# Substitutions in a nanobody designed against a DUF4286 protein

The target is a DUF4286 domain-containing protein from Sphingobacteriaceae.

Target sequence: MLLFNVTVIVEEASAADWLSWMKEVHIPQLMETESFVSHRLLKIVDSPNEGVSYCVQFIAESEEKHQSFLALHEKQFIADIYAKYPNKLVVFSTLMEFVA

Starting nanobody, numbered sequentially along the chain: EVQLVESGGGLVQPGGSLTLSCAASGFTFSSSDMAWYRQAPGKKRELVAGIFYDGYPQYMDSVKGRFTISRDNAKNSVYLQMNSLRAEDTAVYYCATVSVSVDDDAEYFTISFLWGQGTLVTVSS

Predicted starting complex, target first:
Amino acid sequence: MLLFNVTVIVEEASAADWLSWMKEVHIPQLMETESFVSHRLLKIVDSPNEGVSYCVQFIAESEEKHQSFLALHEKQFIADIYAKYPNKLVVFSTLMEFVA
Amino acid sequence: EVQLVESGGGLVQPGGSLTLSCAASGFTFSSSDMAWYRQAPGKKRELVAGIFYDGYPQYMDSVKGRFTISRDNAKNSVYLQMNSLRAEDTAVYYCATVSVSVDDDAEYFTISFLWGQGTLVTVSS
Repeated sequence: MLLFNVTVIVEEASAADWLSWMKEVHIPQLMETESFVSHRLLKIVDSPNEGVSYCVQFIAESEEKHQSFLALHEKQFIADIYAKYPNKLVVFSTLMEFVA
Repeated sequence: EVQLVESGGGLVQPGGSLTLSCAASGFTFSSSDMAWYRQAPGKKRELVAGIFYDGYPQYMDSVKGRFTISRDNAKNSVYLQMNSLRAEDTAVYYCATVSVSVDDDAEYFTISFLWGQGTLVTVSS
């Protein structure tokens, strides 16, 4: 199983709007691709950064489904975040495999 | 172990230019997103620019048009070209990434913001 982790640092004034859009629109659209079986959305407390830090995690059953996501959807998913909130945030994506 | 080593800071006059470098080790650099942050005295660290693993850049409004972030995956390095420097750009500049680890037995996720030691940029006449 693979974990696709998306960490977002968003300016404080945009954070509530970004969170609502992610929860109500953008995450559901990604889940409809069936690339992932589950997700969770977390706020990072006590961040030393200016702005608000969030983490959304997507779990894929197989490398095969994740490779399809990378080929077809990942860049657009990230690009849409930047296009919706230009100069308001930065995204860090990390792909991980469960060790055990 | 993740290590990030910044260099290239110094004293420069307003309107001048400077190139910062960051050497990275201890992780798969070519699939990792990177950023530059800065911290002025008495302030929190603030994002300056980010770069996606495939090279797509993002800039905060305060530096857009003046700074250029880039990466060289063969050298495991990230760069920040700073032009048209201003007094308010005076800060310690940090190269940064995010590390995420997972323990599937306990379902714990550890998310760490990782920073180097920083390099000082002083913009003064």

All structures and outcomes here are computed predictions, and none has been measured experimentally.

1. Phe113His, in the binder's CDR3, is predicted to weaken binding, so the starting sequence remains the working design. The phenylalanine rests against target Thr7, Ile9 and Ile44, whereas the histidine variant cannot be placed reliably. This largely nonpolar patch probably suits a phenyl ring better than a smaller, polar imidazole.

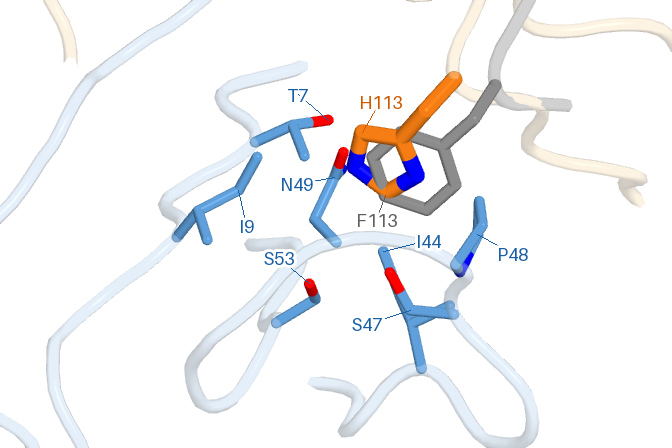
Phe113His near target Thr7, Ile9 and Ile44, with the old side chain gray, the new one orange and target residues blue. Dashes in these pictures mark polar contacts in a single prediction; some don't hold up in repeat predictions, and the text doesn't count them.

2. Gly50Leu, in CDR2, leaves predicted binding about the same and is not kept. Glycine only grazes target Val90, while leucine reaches target Phe92. Binder Asp33 adds a main-chain hydrogen bond to target Ser93, and binder Asp104 leaves target Ala100. There seems to be room for leucine, but no net benefit.

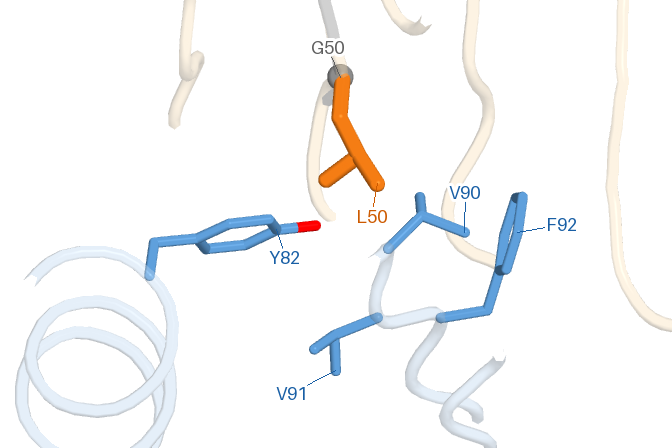
Gly50Leu near target Val90 and Phe92, with the old binder superimposed on the new pose.

3. With Val102Leu in CDR3, predicted binding is essentially unchanged, and valine stays. The longer side chain moves from target Met96 to Phe98, while binder Asp104 again loses target Ala100. Exchanging one hydrophobic partner for another looks like an even trade.

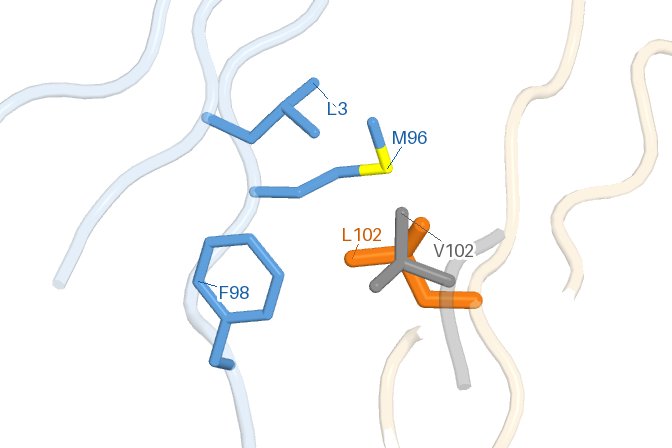
Val102Leu beside target Leu3, Met96 and Phe98.

4. Ala35Pro in CDR1 and Tyr59Glu in CDR2 together give a large predicted loss and are dropped. The alanine sits against target Phe92 and the tyrosine skims target Asn87; the variant has no dependable modelled arrangement. Proline could distort the backbone and glutamate adds a charge, but this step cannot separate their effects.

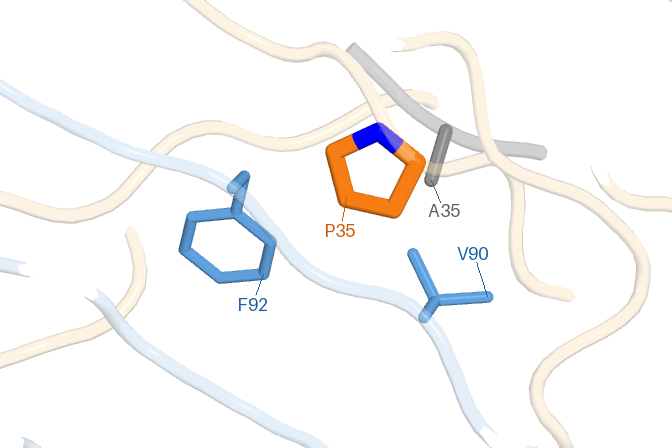
Ala35Pro with target Val90 and Phe92.

5. Pairing Asp33Tyr in CDR1 with Phe52Val in CDR2 is predicted to weaken binding greatly, and neither is retained. The aspartate lies against target Phe92 and hydrogen-bonds to both the backbone and side chain of target Ser93, while binder Phe52 covers target Ile78. No trustworthy complex emerges, and disruption at either site could be responsible.

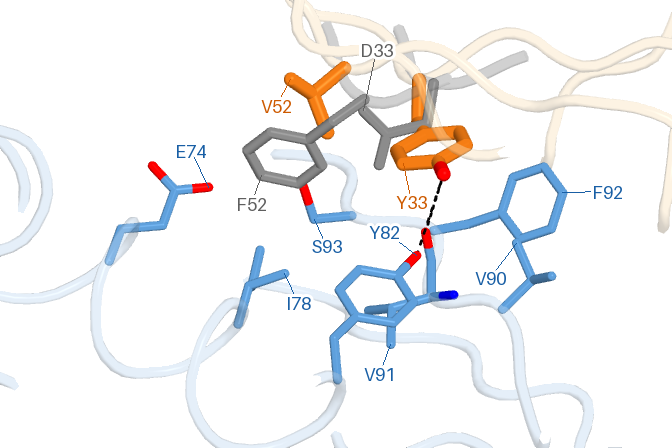
Asp33Tyr and Phe52Val among target Ile78, Tyr82, Phe92 and Ser93.

6. Asp33Ile alone brings a predicted loss, so aspartate stays. The variant's position on the target is uncertain. Isoleucine could in principle still touch target Phe92, but its side chain cannot hydrogen-bond to target Ser93, which suggests that this CDR1 position needs polar chemistry.

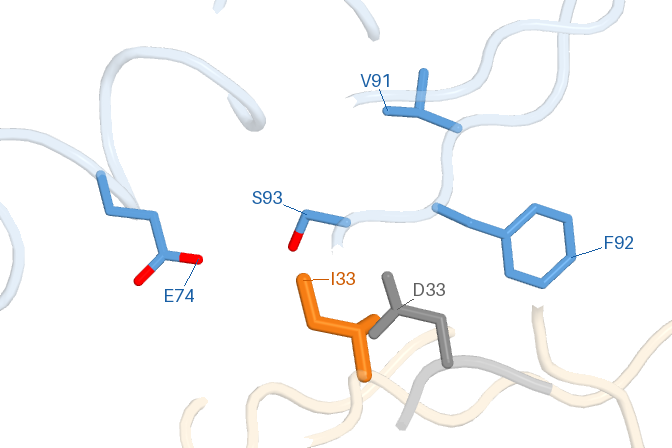
Asp33Ile next to target Val91, Phe92 and Ser93.

7. Met34Phe, next along CDR1, makes no appreciable difference to predicted binding and is set aside. Both residues make only glancing contact with target Phe92, so the ring apparently adds nothing to the interface.

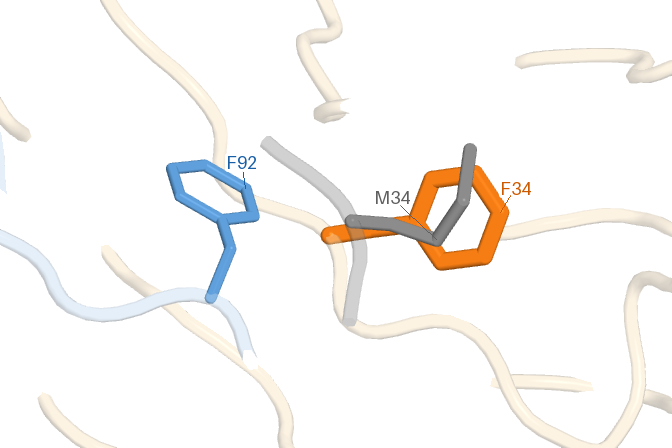
Met34Phe and target Phe92.

8. Tyr53His in CDR2 is predicted to be neutral, and the working design keeps tyrosine. Histidine preserves the hydrogen bond to target Glu74 but gives up tyrosine's packing against that residue, implying that the packing contributes little.

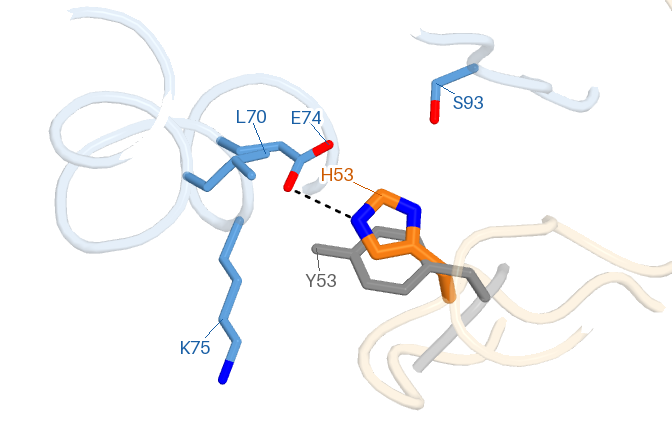
Tyr53His near target Glu74 and Lys75.

9. Asp104Trp in CDR3 leaves predicted binding level and is not adopted. Aspartate touches target Ala100 at the end of the chain, whereas tryptophan merely brushes target Val99. Tolerance of such different side chains suggests a peripheral position.

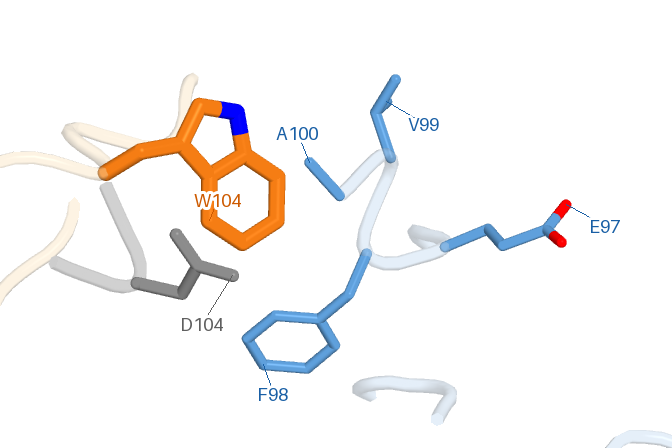
Asp104Trp alongside target Phe98, Val99 and Ala100.

10. Tyr59Ser in CDR2 is predicted to strengthen binding and enters the working design. Where tyrosine hardly reaches target Asn87, serine hydrogen-bonds to it through its own backbone. In the binder framework, Lys44 gains contact with target Pro48 and a hydrogen bond to the target Ser47 backbone, and Leu47 meets target Ile9. Binder Asp104 lets go of target Ala100. The smaller side chain may allow this face of the nanobody to settle closer.

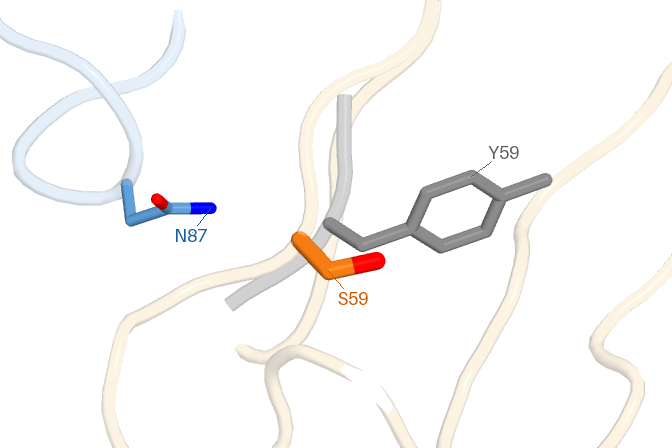
Tyr59Ser and target Asn87.

11. Phe52Gln in CDR2 yields a predicted gain and is carried forward. The side chain exchanges target Ile78 for Tyr82, and binder Asp54 recovers the salt bridge to target Lys75 seen in the starting complex. Meanwhile, binder Tyr53 loses its contacts with target Glu74, and binder Asp33 loses its bond to the target Ser93 side chain while keeping the one to its backbone. Flexible, polar glutamine may let the loop sit more comfortably along the target helix, though these mixed changes do not fully explain the gain.

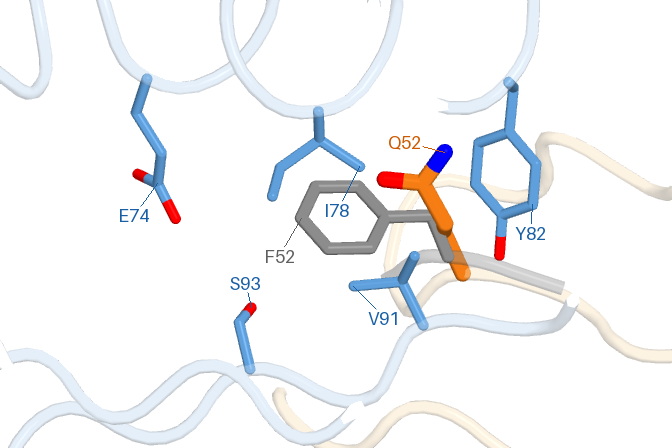
Phe52Gln near target Glu74, Ile78 and Tyr82.

12. Gly50Trp in CDR2 causes a large predicted loss and is rejected. Unlike glycine, tryptophan presses against target Val90 and Tyr82 and hydrogen-bonds to the latter, while binder Phe113 gains target Pro48 and Asn49. However, the binder framework loses the Arg45 main-chain bond to target Glu50, along with the contacts of Lys44 with target Pro48 and Leu47 with target Ile9. Since leucine is tolerated in step 2, the larger indole probably exceeds the available room and displaces the framework.

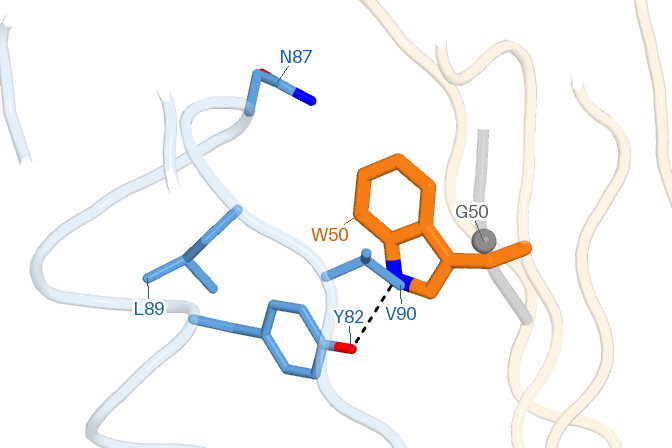
Gly50Trp among target Tyr82, Leu89 and Val90.

13. The CDR1 pair Asp33Met and Met34Tyr sharply weakens predicted binding, leaving the working design as it is. The variant cannot be positioned with confidence. Aspartate contacts target Phe92 and bonds to the target Ser93 backbone, whereas binder Met34 scarcely meets the target. Steps 6 and 7 make removal of the aspartate the likelier cause, although neither substitution is tested alone.

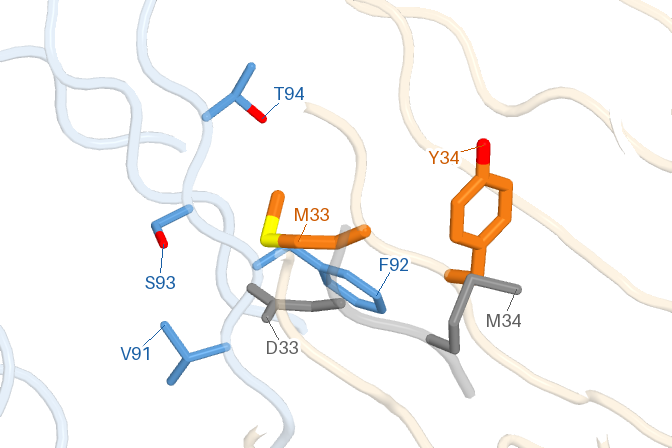
Asp33Met and Met34Tyr beside target Phe92, Ser93 and Thr94.

14. Gln58Asn in CDR2 and Ala106Val in CDR3 together produce a predicted gain, and both are kept. Asparagine retains glutamine's contact with target Tyr82 and its bond to the target Leu89 backbone, and replaces packing against target Asn87 with a bond to that residue's backbone. Valine keeps alanine's contact with target Phe98, adds target Ile59 and bonds through its main chain to target Arg40. A better-placed amide, fuller hydrophobic packing or both could account for the result.

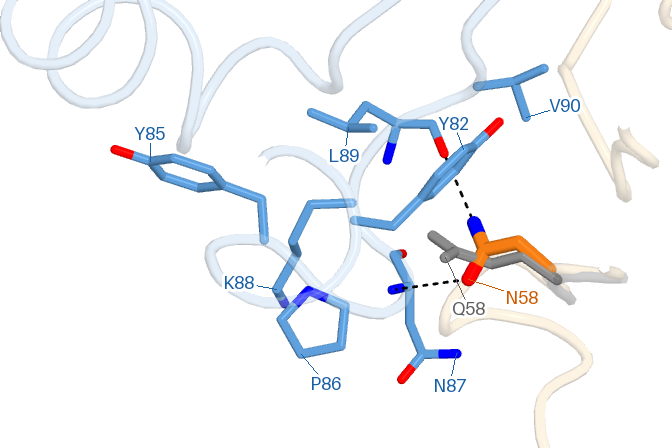
Gln58Asn with target Tyr82, Asn87 and Leu89.

15. Combining Asp33Met in CDR1 with Ser59Leu in CDR2 leads to a large predicted loss, and both are discarded. There is no reliable structure to inspect. Methionine cannot reproduce aspartate's bond to the target Ser93 backbone, and leucine's bulk might disturb the main-chain bond that serine makes to target Asn87. Their separate contributions are unknown.

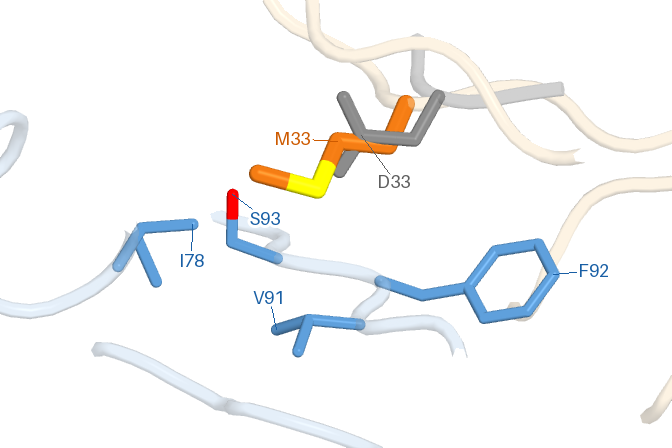
Asp33Met near target Val91, Phe92 and Ser93.

16. Ser101Thr in CDR3 has no clear effect on predicted binding, so serine remains. Neither residue makes persistent contact with the target, which presumably leaves the added methyl group with nothing to engage.

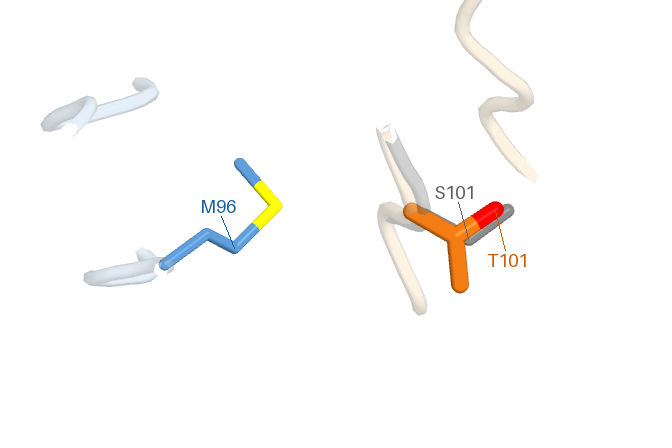
Ser101Thr and target Met96.

17. Phe109Asp in CDR3 is predicted to weaken binding and is not taken up. The ring lies across target Arg40, Leu42 and Gln57. Aspartate instead forms a salt bridge with that arginine and a hydrogen bond with the glutamine, but loses the leucine. These polar bonds probably fail to repay the lost packing and the cost of stripping water from a carboxylate.

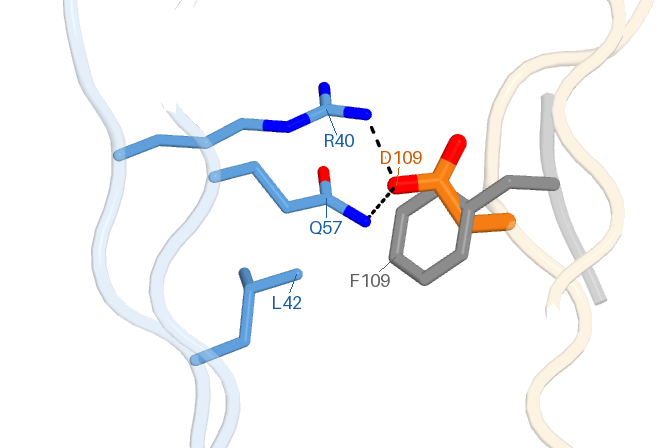
Phe109Asp with target Arg40, Leu42 and Gln57.

The best design overall carries Phe52Gln, Gln58Asn, Tyr59Ser and Ala106Val. It shows a large predicted gain over the start, with moderate confidence in the modelled interface.

Final sequence: EVQLVESGGGLVQPGGSLTLSCAASGFTFSSSDMAWYRQAPGKKRELVAGIQYDGYPNSMDSVKGRFTISRDNAKNSVYLQMNSLRAEDTAVYYCATVSVSVDDDVEYFTISFLWGQGTLVTVSS

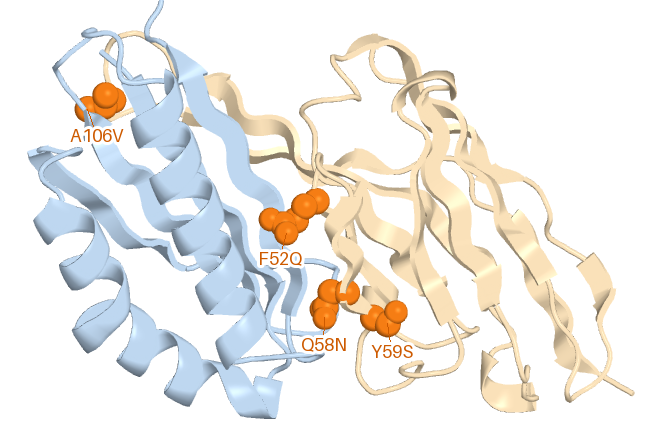
The whole final complex, with the target pale blue, the binder pale orange and side chains that differ from the start as orange spheres.

Against this target, the predictions favor a hydrophobic CDR3 spread over the strands and adjoining loops. Binder Phe109 and Phe113 both fare better than the polar replacements tried, and Val98, Val100, Val102, Val106 and Ile111 supply further packing. In CDR1 they favor Asp33, bonded to the target Ser93 backbone: every variant lacking it does worse, though only one changes it alone.

In CDR2, the preference is for polar residues of modest size near target Tyr82 and Asn87: Gln52, Ser59 and possibly Asn58, which is tested only alongside Val106. Binder Asp54 complements target Lys75, and framework Lys44, Arg45 and Leu47 appear worth keeping in contact with the target. The single substitutions tried at binder positions 34, 53, 101, 102 and 104 offer little. The predictions argue against a residue as bulky as tryptophan at binder position 50 and against trading CDR3's aromatic packing for polar bonds, even when the new local contacts look attractive.